# A minibinder against yeast UBC12

The binding site on UBC12, the NEDD8-conjugating enzyme of Saccharomyces cerevisiae, posed a mixed chemical problem: a hydrophobic helix face bordered by loops bearing acids and amides. A binder had to cover the nonpolar surface without stranding those polar groups away from water or another partner. All structures and outcomes here were computed predictions, not experimental findings.

Target sequence: MLKLRQLQKKKQKENENSSSIQPNLSAARIRLKRDLDSLDLPPTVTLNVITSPDSADRSQSPKLEVIVRPDEGYYNYGSINFNLDFNEVYPIEPPKVVCLKKIFHPNIDLKGNVCLNILREDWSPALDLQSIITGLLFLFLEPNPNDPLNKDAAKLLCEGEKEFAEAVRLTMSGGSIEHVKYDNIVSP

Starting minibinder, 67 residues: MSLPEFVRRAFGELLARPRPGQTFLGQLKDLAREVKKALGLDPHDDDDDADKDAEMVLQMFKKFFYR

Here is the predicted structure of the unmutated complex.
Amino acid sequence: MLKLRQLQKKKQKENENSSSIQPNLSAARIRLKRDLDSLDLPPTVTLNVITSPDSADRSQSPKLEVIVRPDEGYYNYGSINFNLDFNEVYPIEPPKVVCLKKIFHPNIDLKGNVCLNILREDWSPALDLQSIITGLLFLFLEPNPNDPLNKDAAKLLCEGEKEFAEAVRLTMSGGSIEHVKYDNIVSP
Amino acid sequence: MSLPEFVRRAFGELLARPRPGQTFLGQLKDLAREVKKALGLDPHDDDDDADKDAEMVLQMFKKFFYR
Repeated sequence: MLKLRQLQKKKQKENENSSSIQPNLSAARIRLKRDLDSLDLPPTVTLNVITSPDSADRSQSPKLEVIVRPDEGYYNYGSINFNLDFNEVYPIEPPKVVCLKKIFHPNIDLKGNVCLNILREDWSPALDLQSIITGLLFLFLEPNPNDPLNKDAAKLLCEGEKEFAEAVRLTMSGGSIEHVKYDNIVSP
Repeated sequence: MSLPEFVRRAFGELLARPRPGQTFLGQLKDLAREVKKALGLDPHDDDDDADKDAEMVLQMFKKFFYR
């Protein structure tokens, strides 16, 4: 562990010295690195770094993939992928969060937009990556029919949990509802 | 500790545990019991109290994430 940290410090110092035009890591990238180092992921969540905040390529924003695999509830046995894209003003603004799968969920629309208050009006710089990931898991433990992005899913959840569960099961297997074909998200 | 940090920490710690045979409701009961213990409150073994405590914690999470 300590030897790896020393090698990482040496490599980062060399990168800084090799680029006289590039600034030091942005405050956003430094904060994201700290958030990544402090993560405590549950077994139902996997995180993949797609574009590292340490990347020398400053033309690309840092990007993470978060995979949620709920182990209970309506979305049990599902594998739902999210892209998190961090801009240069993180943590003043939250990352852009997009669901990469077409799913039947009251708080996620067919374009993959995600409705969580902490990603919108209730975001604050005191929140971090752990808070965001916890919220993404919570979506599948407690779907919220109030103020939905997918009104059909929310209506069905309100009218009958059995009918909602059947619709979720159908769409998770790649089925269609009202001529909309959904992605198969059943975990292998 | 702020409410966002408290909720994140409590939720993350419970979800990180191995959970064979334990439901989300069971995890909420355990969290409520641990919070009461940490605050110096005497945790009771009454199922009605445990259910009410779990519901209170759930409503805190709902307010945090959806409101």

In the starting model, binder Phe11, Phe24, Leu58, Phe61, Lys62, Phe65 and Tyr66 gathered around target Phe138. Each variant was made by mutating the template, meaning the best binder up to that point, and mutations were carried forward only where stated.

## The periphery and the acidic rim

R9L and K37I replaced basic residues in binder helices 1 and 2, neither in lasting contact with the target. According to the prediction, the pair made the binder better at holding UBC12, and it became the template. Neither new side chain engaged the target. Binder Lys62 gained packing against target Glu142, but the contacts did not clearly explain the improvement.

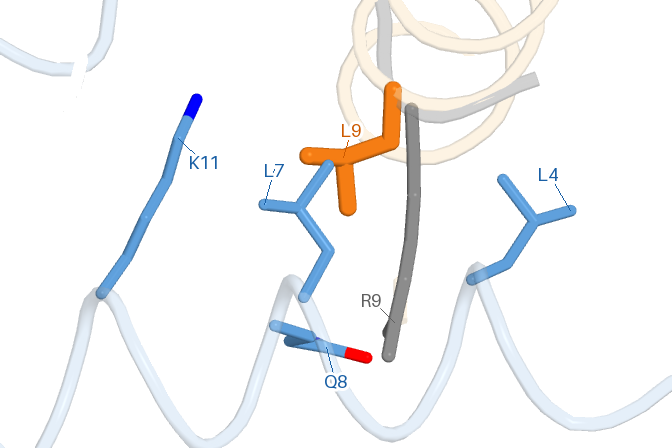
R9L near target Leu4, Leu7, Gln8 and Lys11, with the old side chain gray, the new one orange and target residues blue. Throughout, dashed lines are the polar contacts of just the one model drawn; some don't hold up in repeat predictions, and the text doesn't count them.

R17E, F24M and F61W altered a loop arginine paired with target Asp40, a ring lying on target Phe138 and Leu141, and another ring on Phe138. Binding was predicted to be severely compromised. No reliable pose emerged. Charge repulsion at Asp40 and crowding by tryptophan were plausible causes, but could not be separated from the effect of F24M.

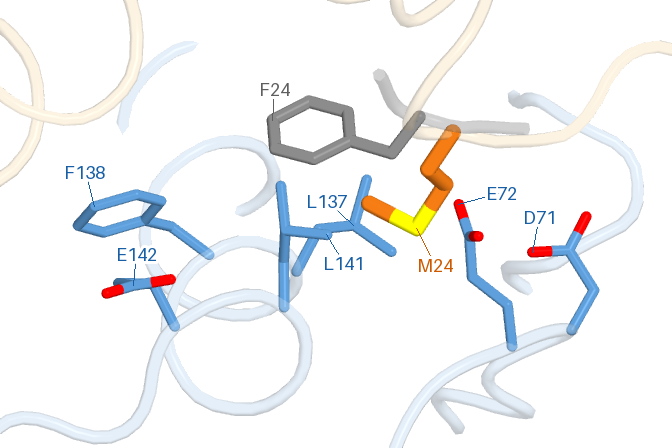
F24M beside target Glu72, Phe138, Leu141 and Glu142.

R17N alone removed the arginine that formed the salt bridge to target Asp40. Once it was introduced, the modelled binder probably became weaker. The asparagine found no steady partner, suggesting that contact with Asp40 had some value.

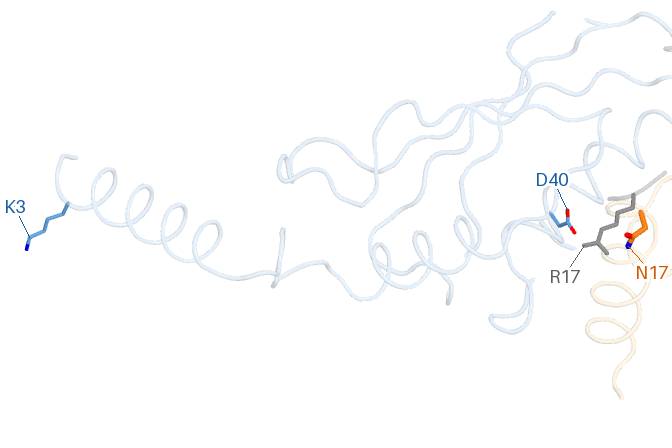
R17N with target Lys3 and Asp40.

K62R changed a helix 3 lysine that rested on target Phe138 and formed a salt bridge with Glu142. In the modelling, it appeared neutral. Arginine kept both interactions and hydrogen-bonded to target Asn144. The pose shifted, however, and binder Phe24 and Phe64 left target Phe138 and Leu127, respectively, perhaps offsetting any gain.

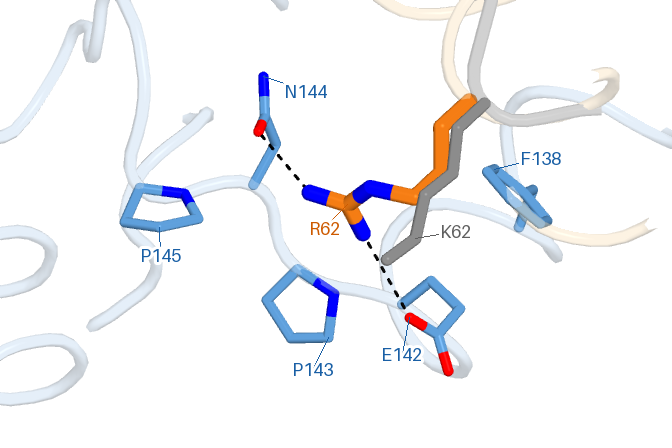
K62R with target Phe138, Glu142 and Asn144.

E13D, at a helix 1 glutamate with no regular partner, was combined with K62R at the same Phe138 and Glu142 patch of the target. With both in place, the binder was predicted to match the template. Binder Asp13 stayed free, and Arg62 again bonded to target Asn144, apparently adding little to what lysine had supplied.

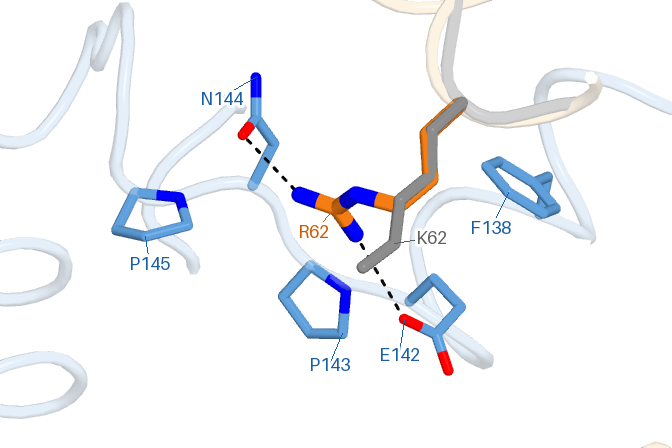
K62R against target Phe138 and the stretch from Glu142 to Pro145.

## The hydrophobic face and its flanks

F61V shrank a side chain on target Phe138, while R67G removed a terminal side chain that grazed target Asn117. According to the prediction, this variant held the target far better, and it became the template. Valine still reached Phe138, and glycine lay lightly against target Asn117 and Asp122. Binder Arg8 gained packing on target Leu127 and a hydrogen bond to Ser131. Less bulk may have let the helices seat better, though neither mutation was tested alone.

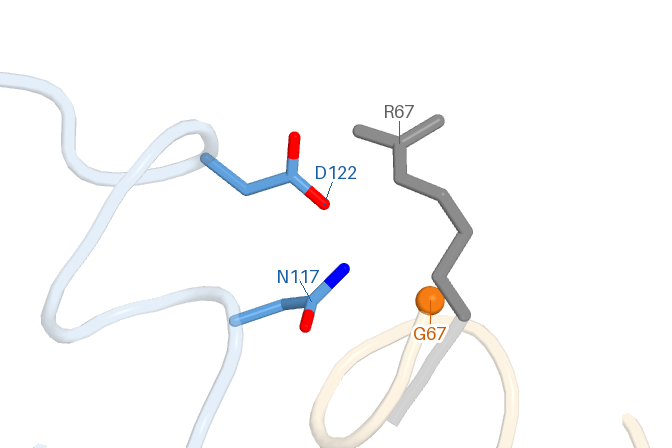
R67G near target Asn117 and Asp122.

R17Y put an aromatic residue in place of the arginine paired with target Asp40. Binding was expected to improve slightly, and the mutation was kept. Tyrosine both hydrogen-bonded to Asp40 and lay against it, which may have made up for the lost charge pairing.

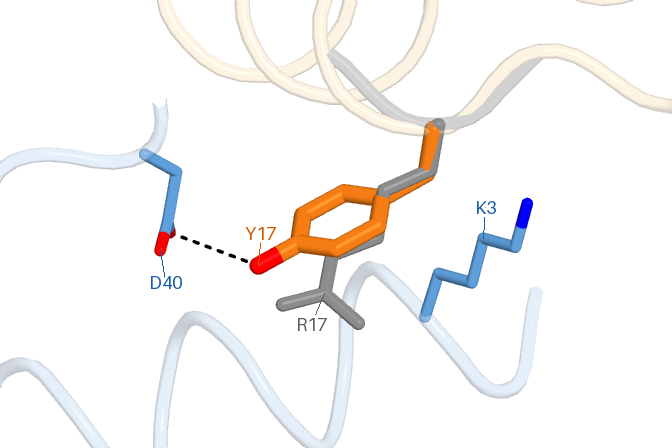
R17Y beside target Lys3 and Asp40.

R8S, A16M and F65Q came together. Binder Arg8 had touched target Leu127 and Ser131, Ala16 had touched target Asp40, and Phe65 had nestled among target Ile118, Thr134, Gly135 and Phe138. Once mutated, the design became a far weaker binder in the model. Serine lost contact, although methionine reached target Leu41, Pro42, Gln130 and Ile133. Glutamine kept the backbone hydrogen bond to target Asn117 but packed only against Phe138. A polar amide in that nonpolar pocket likely contributed to the loss.

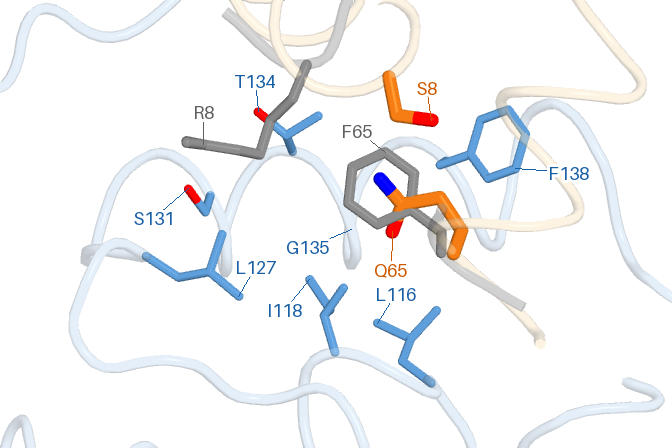
F65Q and R8S with target Ile118, Leu127, Ser131, Thr134 and Phe138.

E13D and K62R were tried on the updated template, where binder Glu13 was still free and Lys62 still met target Phe138 and Glu142. Their computed effect was neutral. Aspartate now touched target Leu4 and Leu7, and arginine bonded to target Asn144, so added contacts did not necessarily mean a better design.

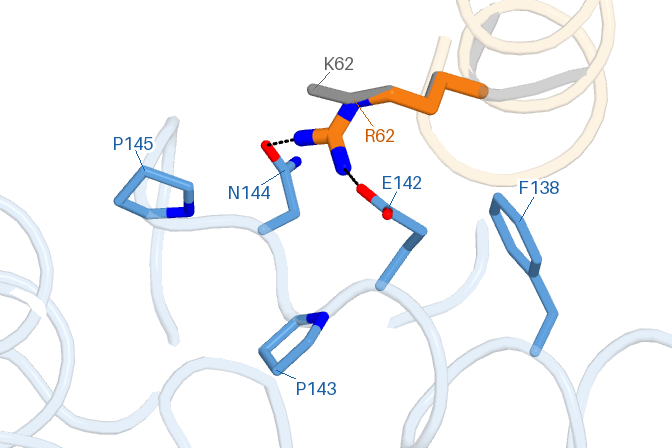
K62R among target Phe138, Glu142, Pro143 and Asn144.

G12A, K62R and F64I changed a glycine just within reach of target Thr134, the lysine paired with target Glu142, and a ring on target Ile118 and Leu127. With these in place, the binder was predicted to slightly outbind the template, and replaced it. Alanine packed against Thr134, arginine bonded to target Asn144, and isoleucine made only glancing contacts. Since K62R had been neutral, the alanine's added methyl group and helix preference offered one explanation, but no variant isolated it.

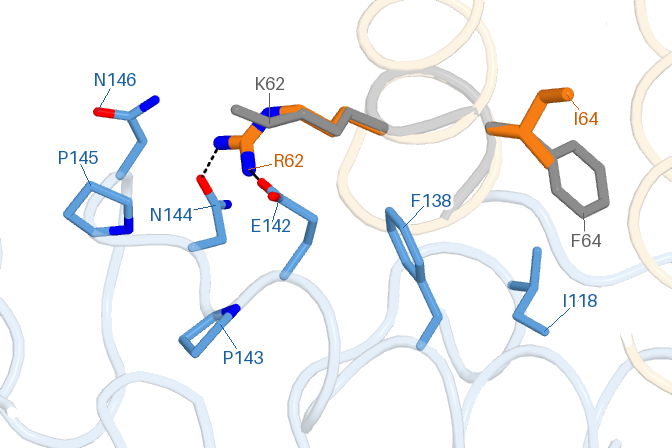
K62R and F64I with target Ile118, Phe138, Glu142 and Asn144.

## The end of helix 3 and the outer surface

Q22H changed a loop residue with no steady partner. Y66L replaced a tyrosine that lay against target Asn107, Leu116, Phe138, Leu139 and Asn144 and hydrogen-bonded to the Glu142 backbone. According to the prediction, the pair held the target slightly less well. Histidine only brushed target Asp71, while leucine retained just Phe138 and Asn144. Losing the ring's reach and its hydroxyl was the likelier cause.

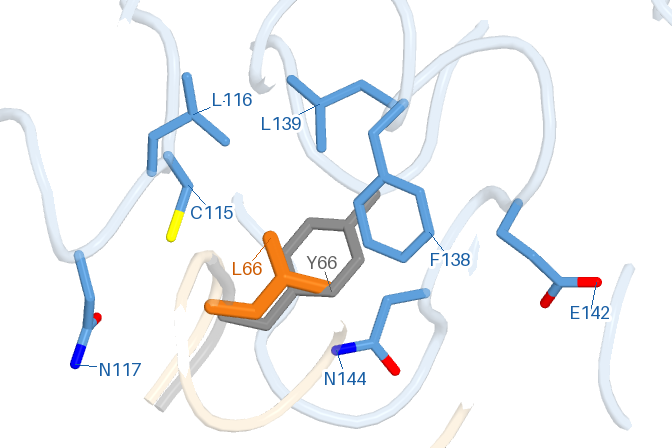
Y66L among target Leu116, Phe138, Leu139, Glu142 and Asn144.

E13D, T23S and K52D affected outlying positions, of which only binder Thr23 skimmed the target, at Glu72. Predicted binding was essentially untouched. Binder Asp13 met target Lys3, serine stayed near Glu72, and binder Asp52 remained clear of the interface, probably explaining why its charge reversal was tolerated.

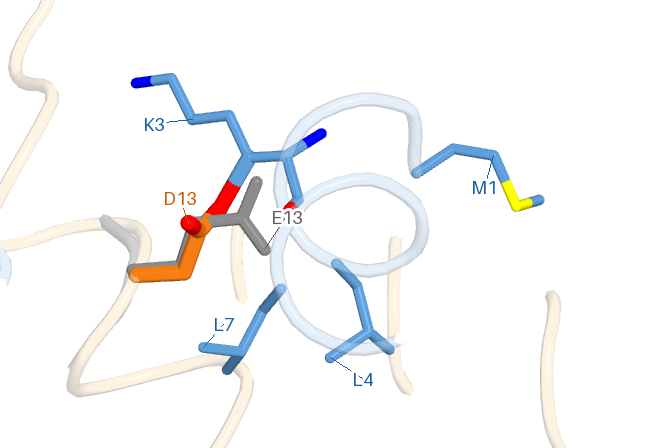
E13D near target Met1, Lys3, Leu4 and Leu7.

E13F, Y17K and F65S replaced the free glutamate, the tyrosine on target Asp40, and the ring between target Ile118 and Phe138. Once they were introduced, predicted binding became far weaker. The binder adopted a different pose, with its Phe13 and Lys17 unengaged. Serine made only faint contacts and lost the backbone bond to target Asn117. As with F65Q, removing the ring was a likely cause, though the accompanying mutations may have shared in it.

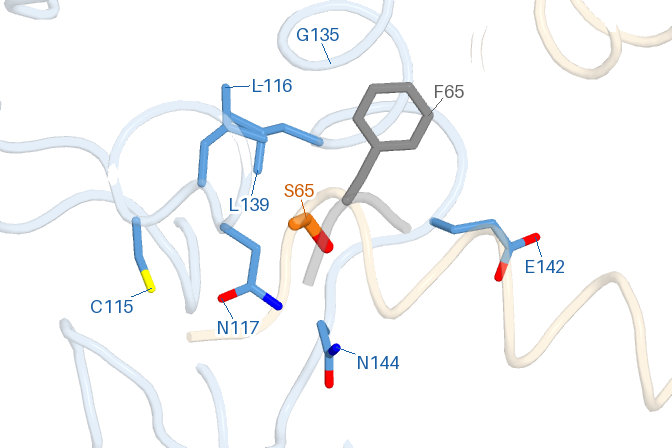
F65S with target Leu116, Asn117, Gly135 and Leu139.

## The loops and the edges of the site

Y17N, T23N and H44D altered binder loop residues that had, respectively, bonded to target Asp40, grazed target Glu72 and made no lasting contact. In the modelling, the set appeared neutral. Unlike in the earlier R17N variant, binder Asn17 hydrogen-bonded to Asp40, perhaps standing in for tyrosine. Contacts at the other two positions were unchanged.

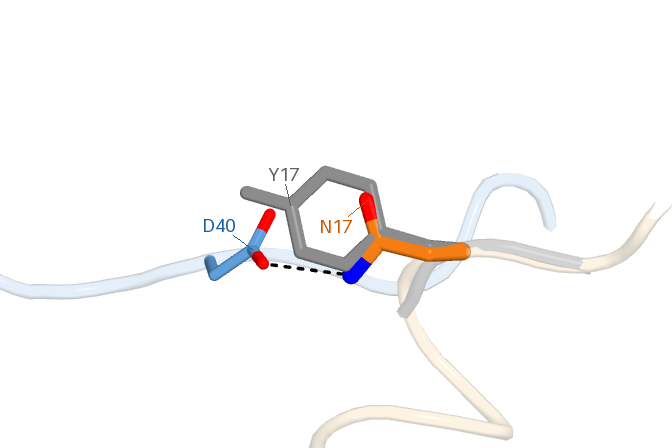
Y17N beside target Asp40.

F24K put a charge in place of the helix 2 ring on target Phe138, Leu141 and Glu142. With it in place, the binder was predicted to match the template. Lysine kept the backbone bond to target Glu72, packed against Leu141, bonded to that residue's backbone and formed a salt bridge with Glu142. These polar gains may have balanced the loss of Phe138 packing and of the bond from binder Arg62 to target Asn144.

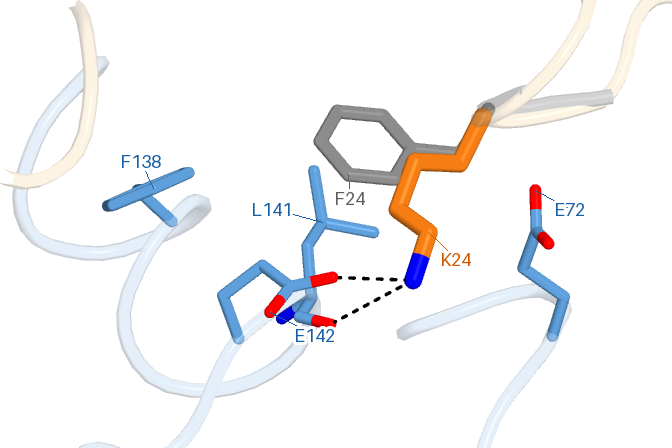
F24K with target Glu72, Phe138, Leu141 and Glu142.

G67L added a side chain at the binder's C-terminus, where glycine had scarcely reached target Asn117. According to the prediction, it made the binder no better or worse at holding the target. Leucine rested against Asn117, suggesting that this position had room and did not specifically need glycine.

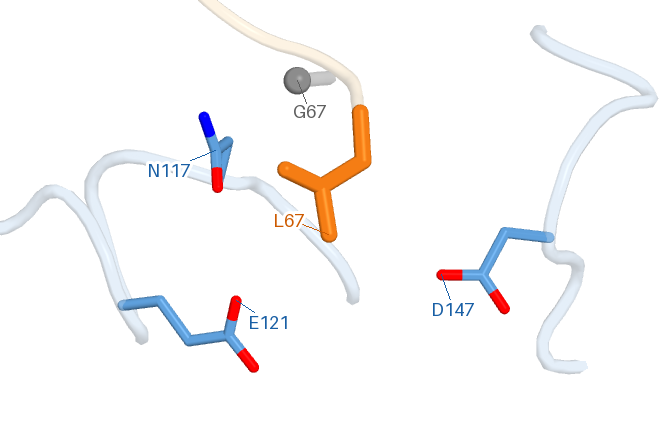
G67L near target Asn117, Glu121 and Asp147.

E13D and Y17N shortened the unengaged glutamate and the tyrosine bonded to target Asp40. Binding was expected to stay about the same. Asparagine preserved the hydrogen bond. Binder Asp13 came near the like-charged Asp40, apparently at little cost.

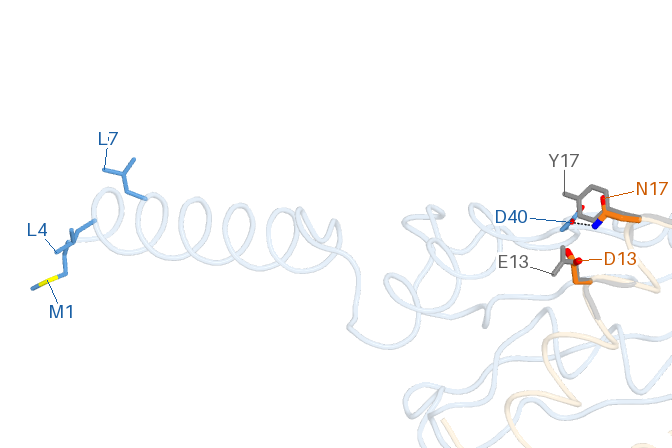
E13D and Y17N with target Met1, Leu4, Leu7 and Asp40.

Y17N alone removed the ring lying on target Asp40. Once it was introduced, the modelled binder was neither tighter nor weaker. Asparagine again bonded to Asp40, and binder Tyr66 gained a backbone hydrogen bond to target Asn117. On this template, a small polar partner for Asp40 seemed sufficient.

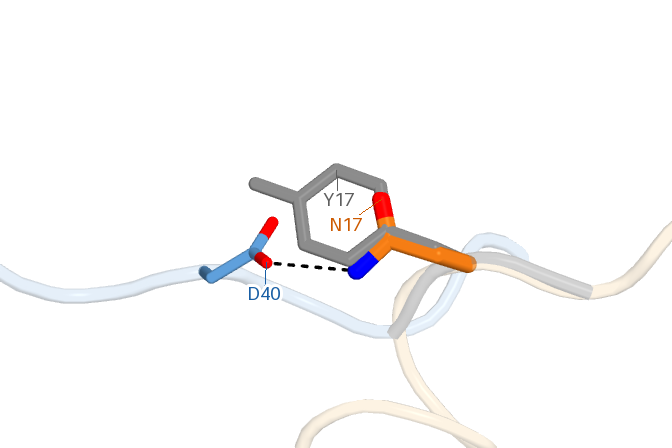
Y17N and the neighbouring target residue Asp40.

Y17N, at the contact with target Asp40, was joined by I37E and A50D at helical positions with no stable target partner. With all three in place, computed binding matched the template. Asparagine kept the hydrogen bond and neither acid engaged the target, suggesting that binder position 37 did not need to be hydrophobic.

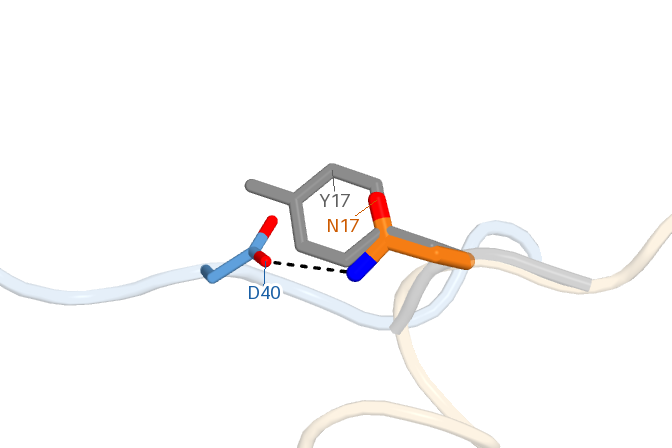
Position 17 of the binder, showing Y17N with target Asp40.

## The whole interface

The best design was the template formed by G12A, K62R and F64I, which also carried R9L, K37I, F61V, R67G and R17Y. It was predicted to bind far better than the start, with a confidently modelled interface.

Final sequence: MSLPEFVRLAFAELLAYPRPGQTFLGQLKDLAREVKIALGLDPHDDDDDADKDAEMVLQMVRKIFYG

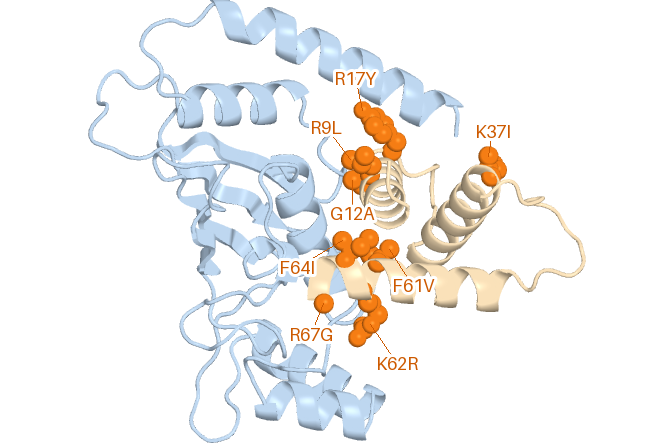
The final complex, with the target pale blue, the binder pale orange and side chains that differ from the start as orange spheres.

The predictions favored a nonpolar cover over target Phe138 and its neighbours, supplied by binder Phe11, Ala12, Leu15, Leu58, Val61, Phe65 and Tyr66. Aromatic rings seemed best suited to binder positions 65 and 66, the first filling the pocket by target Ile118 while its backbone bonded to Asn117, and the second reaching the backbone of target Glu142. A compact side chain seemed to suit position 61. These preferences were inferred from combined mutations.

At the rim, the models favored a hydrogen-bonding partner for target Asp40 at binder position 17, and accepted lysine or arginine at 62 opposite target Glu142. Binder Arg8 supplied the bond to target Ser131, and position 24 took either phenylalanine or lysine. Acids at outlying positions made little predicted difference. The changes to avoid, on this evidence, were polar replacements for binder Phe65, loss of the Tyr66 ring, and the combination of an acid at 17, methionine at 24 and tryptophan at 61.